The target is an antirestriction ArdB family protein from Yersinia, and the stretch used here may be only one domain of it. Proteins of this family are known for helping mobile DNA escape the restriction systems of bacteria.

Target sequence: MTNLANNIQTASTVTAIKVPNYQRMDIFPLLFGARHIKGEALIYGHMRKFCTAYNGGHWVIFRLSNGGAYLRPDMETARMGVTSNYFDAEISGDAAGIIVTLYALNVLMWEASGNDNEVLLQRLTNNYDWLKDYASEHSERGFIYRAID

The binder is a minibinder of 92 residues, built mostly from helices.

Starting binder sequence: SEEELRKEFAKALKELIEALEEVIEEDDDEDEEKYEEFLEELEELLEKFEKGRSINMYFLVKIFLKAKKNKKKLKQFLKRAKDLYDRYLELQ

Structure prediction before any mutation:
Amino acid sequence: MTNLANNIQTASTVTAIKVPNYQRMDIFPLLFGARHIKGEALIYGHMRKFCTAYNGGHWVIFRLSNGGAYLRPDMETARMGVTSNYFDAEISGDAAGIIVTLYALNVLMWEASGNDNEVLLQRLTNNYDWLKDYASEHSERGFIYRAID
Amino acid sequence: SEEELRKEFAKALKELIEALEEVIEEDDDEDEEKYEEFLEELEELLEKFEKGRSINMYFLVKIFLKAKKNKKKLKQFLKRAKDLYDRYLELQ
């Protein structure tokens, strides 16, 4: 009888593991390829754009079990506004980090498509998809998906 | 010229939809179901854009990656749409 498996079968679970600071230089190229300096700056820039209370600070890197990664600000909560999507909500710093990492990846994907850099574009798109999959199981998935819509 | 760029971009999306419909009708591509999914997403994006929403161009990038080299016409329409949207964003 396999019907019990349906009730026990949760969605494929993507887990996040905190990356130690000494390994940061390994993760940024994995996440953004050769564009990692701009990629990091885009994360911070979108955080400044979306959260007026953001004033810098340390960011933690998370590695995902599916191959992805994201950064999280050192904030318990953040008031995030994305005017073009009619989004304005108080969310966790974790959700905020996911949102701005997706925005950074999107900008770089846009750039890579214009430059016909298919290897970089594939890397960026994989990371975008992997992070969206993680976000789909997040407790704040509704807010995250509205913010990036 | 912002209004003109909005109209040109909407027209470019409609042309992309038509080009994708042609790819689907050729029925030689093992990725046909994926292209049908993209078609539905594009129609939704066009509707959102015409209502004043911003556009997440992720699906256009995915179509670009999926298009084989021999889908030259589809890639041409995708590049046109990208150029128009980049110019539109510069006016914001």
């Amino acid at each position: 009888m396999t019907n019990l498996a349906n009730n026990i079968q949760t969605a494929s679970t993507v887990t996040a593991i905190k990356v130690p600071n000494y390994q940061r230089m390994d993760i940024f190229p994995l996440l953004f390829g050769a564009r990692h300096i701009k990629g990091e700056a885009l994360i911070y820039g979108h955080m400044r754009k979306f959260c007026t209370a953001y004033n810098g600070g340390h960011w933690v890197i998370f590695r995902l079990s599916n191959g992805g990664a994201y950064l999280r600000p050192d904030m318990e909560t953040a008031r995030m506004g994305v005017t073009s999507n009619y989004f304005d909500a108080e969310i966790s710093g974790d959700a905020a980090g996911i949102i701005v990492t997706l925005y950074a990846l999107n900008v770089l994907m846009w750039e890579a498509s214009g430059n016909d850099n298919e290897v970089l574009l594939q890397r960026l798109t994989n990371n975008y998809d992997w992070l969206k999959d993680y976000a789909s199981e997040h407790s704040e998935r509704g807010f995250i998906y509205r913010a990036i819509d | 010229s912002e209004e003109e760029l909005r109209k040109e971009f909407a027209k470019a999306l409609k042309e992309l939809i038509e080009a994708l419909e042609e790819v689907i009708e050729e029925d030689d591509d093992e990725d046909e179901e994926k292209y049908e999914e993209f078609l539905e997403e594009l129609e939704e994006l066009l509707e959102k854009f015409e209502k004043g929403r911003s556009i997440n161009m992720y699906f256009l990038v995915k179509i670009f990656l999926k298009a084989k080299k021999n889908k030259k016409k589809l890639k041409q329409f995708l590049k046109r749409a990208k150029d128009l949207y980049d110019r539109y964003l510069e006016l914001q």

The site on the target is mostly helical. Its centre is greasy, with Met109, Trp110 and Leu121, and acidic residues lie around it: Asp116, Asp129 and, near the chain's end, Asp149. Ser84, Asn85 and Tyr86 add a more polar edge. The starting binder meets this surface with its helices 2, 3 and 4 and with the loop between helices 2 and 3.

The structures and binding effects described here are all model predictions, not experimental findings. Every mutation is in the binder, and each mutant is compared with the reference, meaning the best design so far.

What happens when a charged residue on helix 2 becomes a large aromatic one, in the mutant p.Lys48Trp?

Result: The mutation is predicted to be deleterious, so the reference stays as it is. Lys48 forms a salt bridge with the target's Asp149, while Trp48 has no reliably modelled position. The likely reason is charge: tryptophan has none to offer an aspartate.

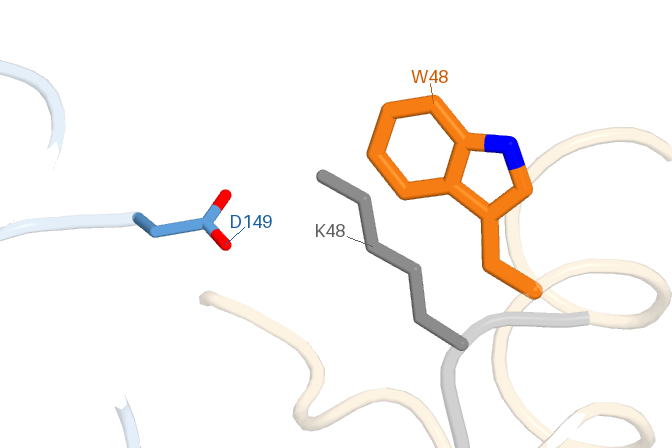
Close-up of p.Lys48Trp (old side chain gray, new one orange) beside target residue Asp149 (blue). In every panel, a dashed line is a polar contact in that particular model; the description keeps to bonds found in a majority of the models.

Helix 3 begins just after the loop. How does the reference respond there to p.Met57Lys, which swaps a flexible, uncharged side chain for a flexible, charged one?

Result: This mutant is predicted to be strongly beneficial and becomes the new reference. Both Met57 and Lys57 rest against the target's Trp110, and the binder's Phe64 loses its packing on target Leu121. The listed contacts therefore don't account for the gain. One inference is that a positive charge suits the face of an aromatic ring.

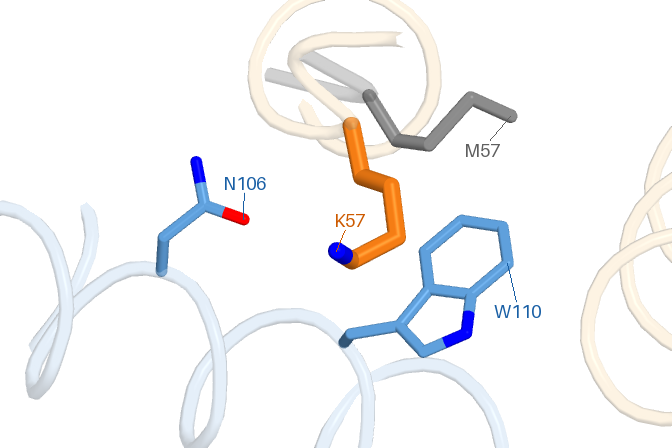
Close-up of p.Met57Lys with target residues Asn106 and Trp110.

One turn further along helix 3 sits a leucine. Can a small polar side chain take its place, as in p.Leu60Asn?

Result: It is predicted to be strongly harmful, and the reference is kept. Leu60 packs against target Trp110, whereas the model gives Asn60 no dependable placement. Asparagine is probably too polar to replace a greasy contact with tryptophan.

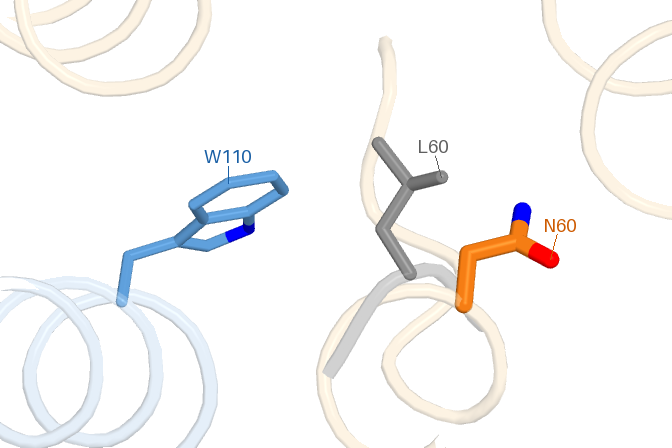
Close-up of p.Leu60Asn with target residue Trp110.

Would more grease help where the loop runs into helix 3? The mutant p.Asn56Leu/p.Lys57Leu puts two leucines side by side.

Result: Strongly deleterious is the prediction for this pair, which is not carried forward. Asn56 hydrogen-bonds to target Asn106 and Tyr128 and to the backbone of Ile148, and Lys57 packs on Trp110. Neither leucine is placed with confidence. Leucine cannot hydrogen-bond through its side chain, which may explain part of the loss, but the pair does not show how much each mutation costs.

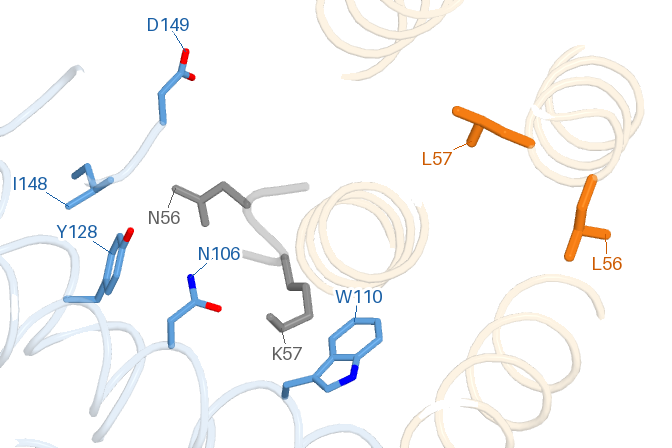
p.Asn56Leu/p.Lys57Leu laid onto the earlier design's pose, with target residues Asn106, Trp110, Tyr128, Ile148 and Asp149.

On helix 4, p.Lys82Gln/p.Asp86Asn turns two charged side chains into neutral, polar ones of similar size. Does the interface tolerate that?

Result: The double mutant is predicted to be strongly harmful, and the reference does not change. Gln82 keeps the hydrogen bond to the backbone of target Trp110 and the packing on that residue, but loses the packing on Gly114. Asn86 keeps Asp86's hydrogen bond to Trp110. So small a change in contacts hardly explains so large a loss; the missing charges may matter, though the pair cannot say which one.

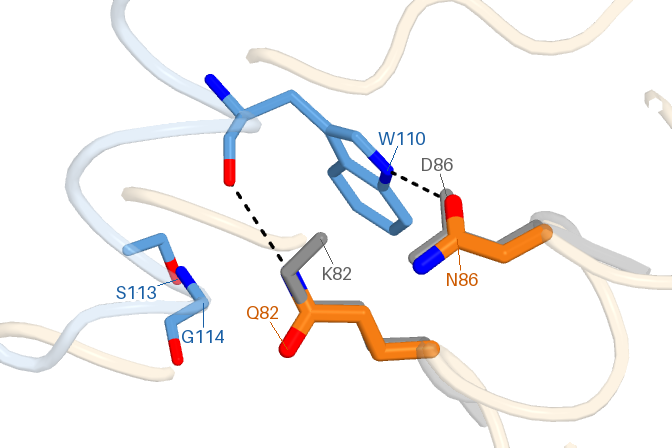
Close-up of p.Lys82Gln/p.Asp86Asn with target residues Trp110, Ser113 and Gly114.

How much of the side chain at position 57 is needed? The mutant p.Lys57Ala trims it almost to nothing.

Result: The mutation is predicted to be strongly deleterious, and Lys57 stays. Its packing on target Trp110 has no confident counterpart in Ala57. Alanine is short and uncharged, so it probably leaves the tryptophan poorly covered.

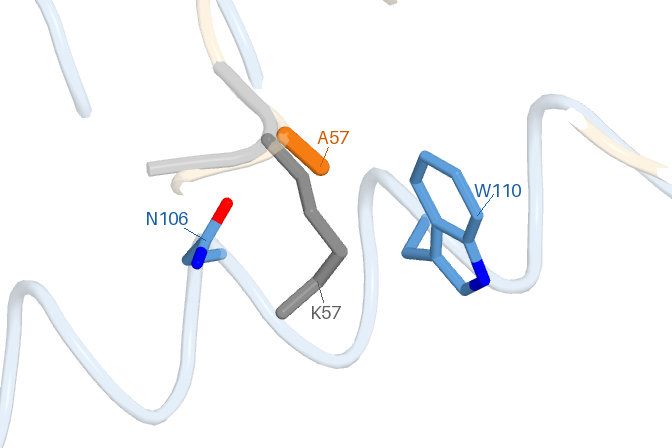
Close-up of p.Lys57Ala with target residues Asn106 and Trp110.

Farther along helix 3, p.Phe64Tyr adds a single hydroxyl group to an aromatic ring. Is that enough to matter?

Result: Yes; the mutant is predicted to be beneficial and is the reference from here on. Phe64 packs on target Ser113, while Tyr64 hydrogen-bonds to Asp116 and packs on Leu121. Elsewhere, the binder's Lys48 now also packs on Asp149. The hydroxyl plausibly gives the acidic Asp116 a polar partner while the ring still serves the greasy surface.

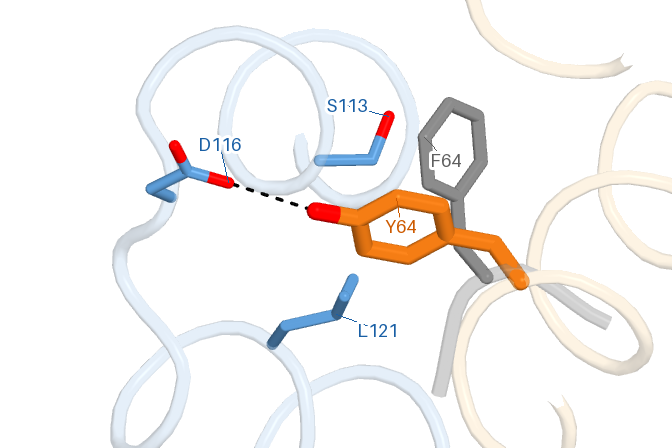
Close-up of p.Phe64Tyr with target residues Ser113, Asp116 and Leu121.

In the loop before helix 3, p.Arg53Thr exchanges a long, charged side chain for a short, polar one. What becomes of the reference?

Result: It is predicted to be strongly harmful, and Arg53 is retained. The arginine has a salt bridge with target Asp149, packing on Tyr86 and a hydrogen bond to the backbone of Ser84; Thr53 manages only a marginal touch on Ser84. The packing of Lys48 on Asp149 goes too. Threonine, short and uncharged, likely cannot do the arginine's several jobs.

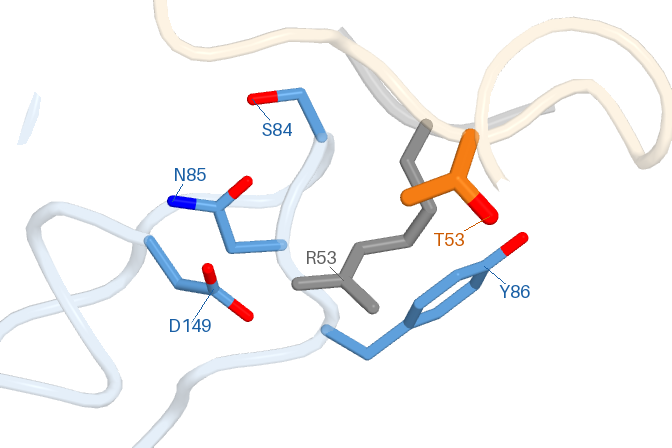
Close-up of p.Arg53Thr with target residues Ser84, Asn85, Tyr86 and Asp149.

Can an idle position be put to work? Glu44, on helix 2, has no steady contact with the target, and p.Glu44Arg reverses its charge.

Result: The mutant is predicted to be neutral, so the reference is not replaced. Arg44 gains a salt bridge with target Asp149, but Lys48 loses its packing on that same residue and Tyr58 its packing on Met109. The new contact may simply be offset by those losses.

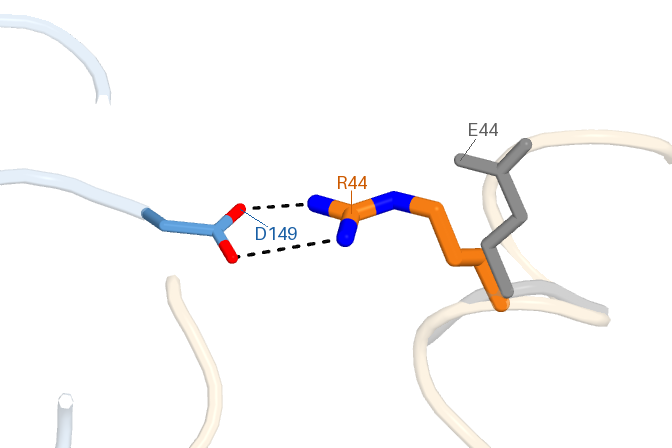
Close-up of p.Glu44Arg with target residue Asp149.

In the middle of helix 3, p.Val61Met/p.Tyr64Asn lengthens one greasy side chain and replaces an aromatic one with a small polar one. Does the combination hold?

Result: The prediction is strongly deleterious, and both original residues remain. Val61 packs on target Met109, Trp110 and Leu121; Tyr64 packs on Leu121 and hydrogen-bonds to Asp116. Neither replacement settles into a trustworthy position. Asparagine lacks the aromatic ring, a probable handicap, but the share of each mutation is unknown.

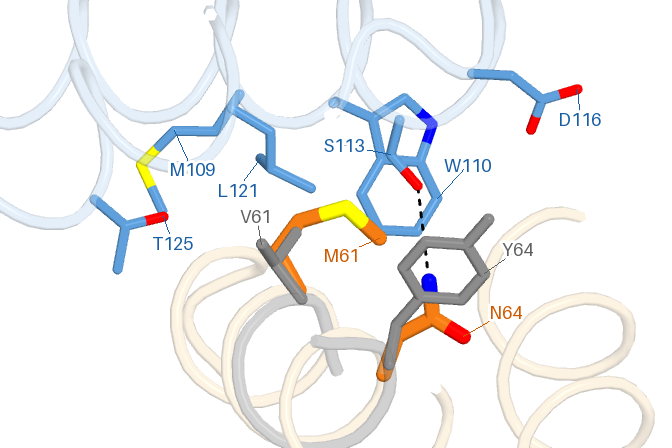
Close-up of p.Val61Met/p.Tyr64Asn with target residues Met109, Trp110, Ser113, Asp116, Leu121 and Thr125.

Back on helix 2, would a polar but uncharged side chain do at position 48? The mutant is p.Lys48Asn.

Result: It is predicted to be strongly harmful, and the lysine is kept. Lys48 both packs on target Asp149 and forms a salt bridge with it, and the model finds no settled place for Asn48. Polarity alone seems insufficient, probably because asparagine is shorter and carries no positive charge.

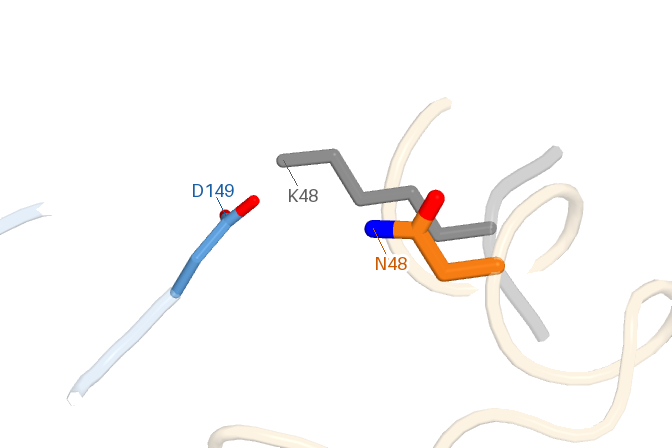
Close-up of p.Lys48Asn with target residue Asp149.

The mutant p.Arg53Leu/p.Tyr85Phe makes the loop greasier and removes a hydroxyl from helix 4. How does it compare with the reference?

Result: Together the two mutations are predicted to be strongly deleterious, and neither is adopted. Arg53 offers its salt bridge with target Asp149, its packing on Tyr86 and its hydrogen bond to the Ser84 backbone; Tyr85 packs on Trp110. Both new side chains are modelled without confidence. Leucine cannot pair with an aspartate, a likely part of the loss, while the effect of p.Tyr85Phe stays unresolved.

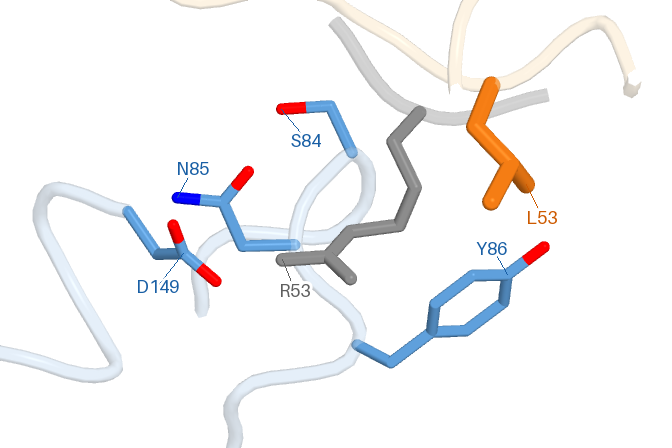
Close-up of p.Arg53Leu with target residues Ser84, Asn85, Tyr86 and Asp149.

At the start of helix 3, p.Lys57Ile/p.Tyr58Trp brings in a branched greasy side chain and a bulkier aromatic one. Is this a better fit?

Result: No, the double mutant is predicted to be strongly harmful, and the reference stands. Lys57 packs on target Trp110, and Tyr58 packs on Met109, Tyr128 and Asp129 and hydrogen-bonds to Asp129. The model pins down neither Ile57 nor Trp58. Isoleucine lacks lysine's charge and length, which may contribute, but the two effects cannot be separated.

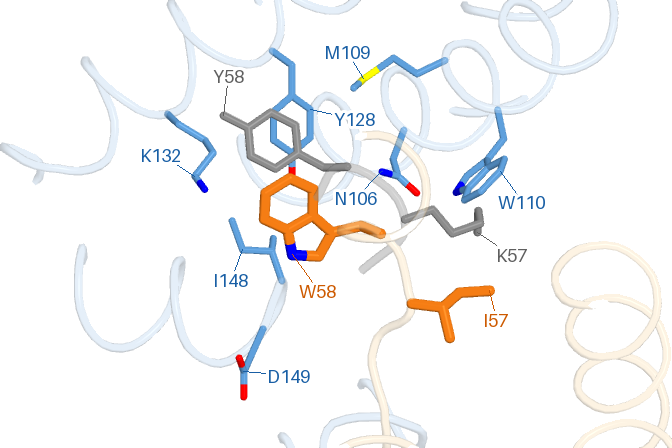
Close-up of p.Lys57Ile/p.Tyr58Trp with target residues Asn106, Met109, Trp110, Tyr128, Lys132, Ile148 and Asp149.

Helix 4 faces a tryptophan on the target. Does an aromatic side chain in p.Lys82Phe suit it?

Result: The mutation is predicted to be strongly deleterious, so Lys82 remains. It hydrogen-bonds to the backbone of target Trp110 and packs on Trp110 and Gly114, whereas Phe82 has no clear pose. Phenylalanine's side chain can neither make that hydrogen bond nor supply a charge, a plausible reason for the loss.

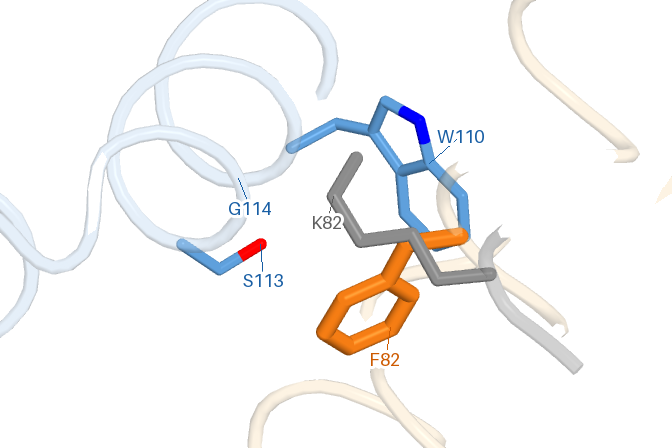
Close-up of p.Lys82Phe with target residues Trp110, Ser113 and Gly114.

Near the end of helix 4, p.Asp86Asn/p.Leu89Glu removes one negative charge and adds another. Does the swap change anything?

Result: The pair is predicted to be beneficial and becomes the reference. Asn86 preserves the hydrogen bond to target Trp110, and position 89 has no steady target contact before or after. The contacts do not explain the gain, and neither mutation can be given the credit.

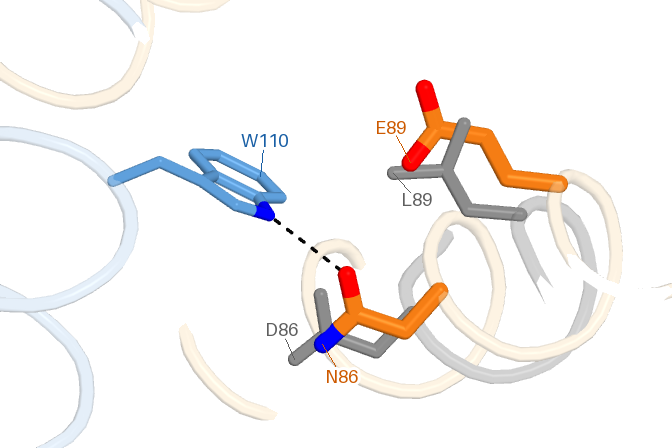
Close-up of p.Asp86Asn/p.Leu89Glu with target residue Trp110.

Could a ring that is also polar serve at position 60 on helix 3? The mutant is p.Leu60His.

Result: It is predicted to be strongly harmful, and leucine keeps its place. Leu60 packs on target Trp110; His60 cannot be positioned with confidence. Histidine's polarity is the likeliest drawback at a greasy contact.

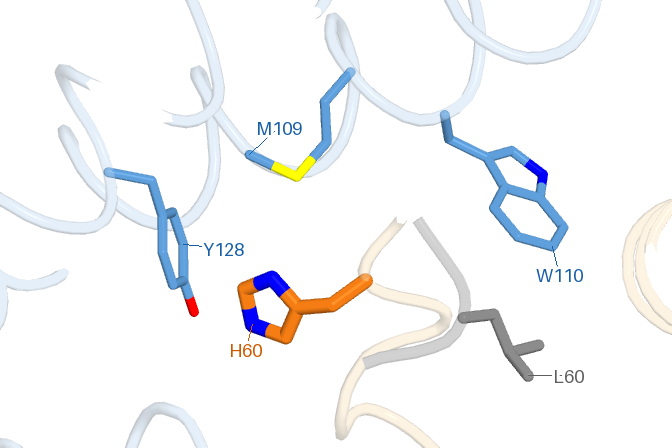
p.Leu60His laid onto the earlier design's pose, with target residues Met109, Trp110 and Tyr128.

The best design overall is therefore the reference carrying p.Met57Lys, p.Phe64Tyr and p.Asp86Asn/p.Leu89Glu, predicted to be far better than the starting binder.

Final binder sequence: SEEELRKEFAKALKELIEALEEVIEEDDDEDEEKYEEFLEELEELLEKFEKGRSINKYFLVKIYLKAKKNKKKLKQFLKRAKDLYNRYEELQ

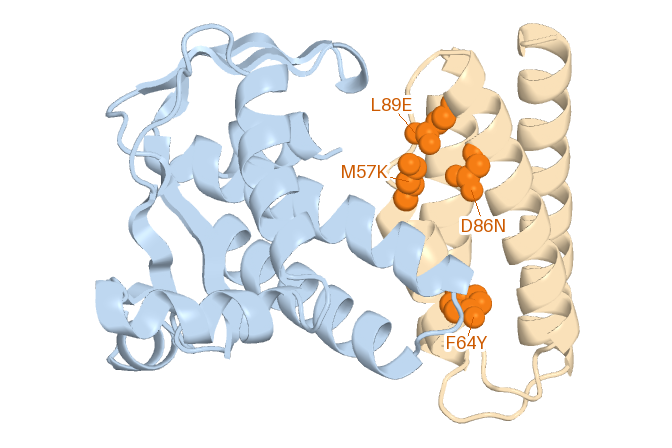
The whole final complex, target pale blue and binder pale orange, with the side chains that differ from the start as orange spheres.

What does this target want from a binder? The predictions favor positive charge facing Asp149: lysine at 48, where tryptophan and asparagine both lose, and arginine at 53, where threonine loses alone and leucine loses in a pair. A second positive charge at 44 adds nothing.

Around target Trp110, they favor leucine at 60 over polar asparagine or histidine, and lysine at 57 over methionine or alanine; leucine and isoleucine at 57 also fail, though only in pairs. Lysine is favored at 82 too, clearly over phenylalanine and, within a pair, over glutamine. At 64, tyrosine beats phenylalanine by reaching Asp116 as well as Leu121.

Some advice stays tentative. Asn56, Tyr58, Val61 and Tyr85 all make contacts worth keeping, but their replacements were tested only alongside other mutations. Asn86 appears in both a harmful and a helpful pair, so its own effect is open, as is that of Glu89. Above all, the predictions advise against trading the charged contacts for greasy ones, or the greasy contact at 60 for a polar one.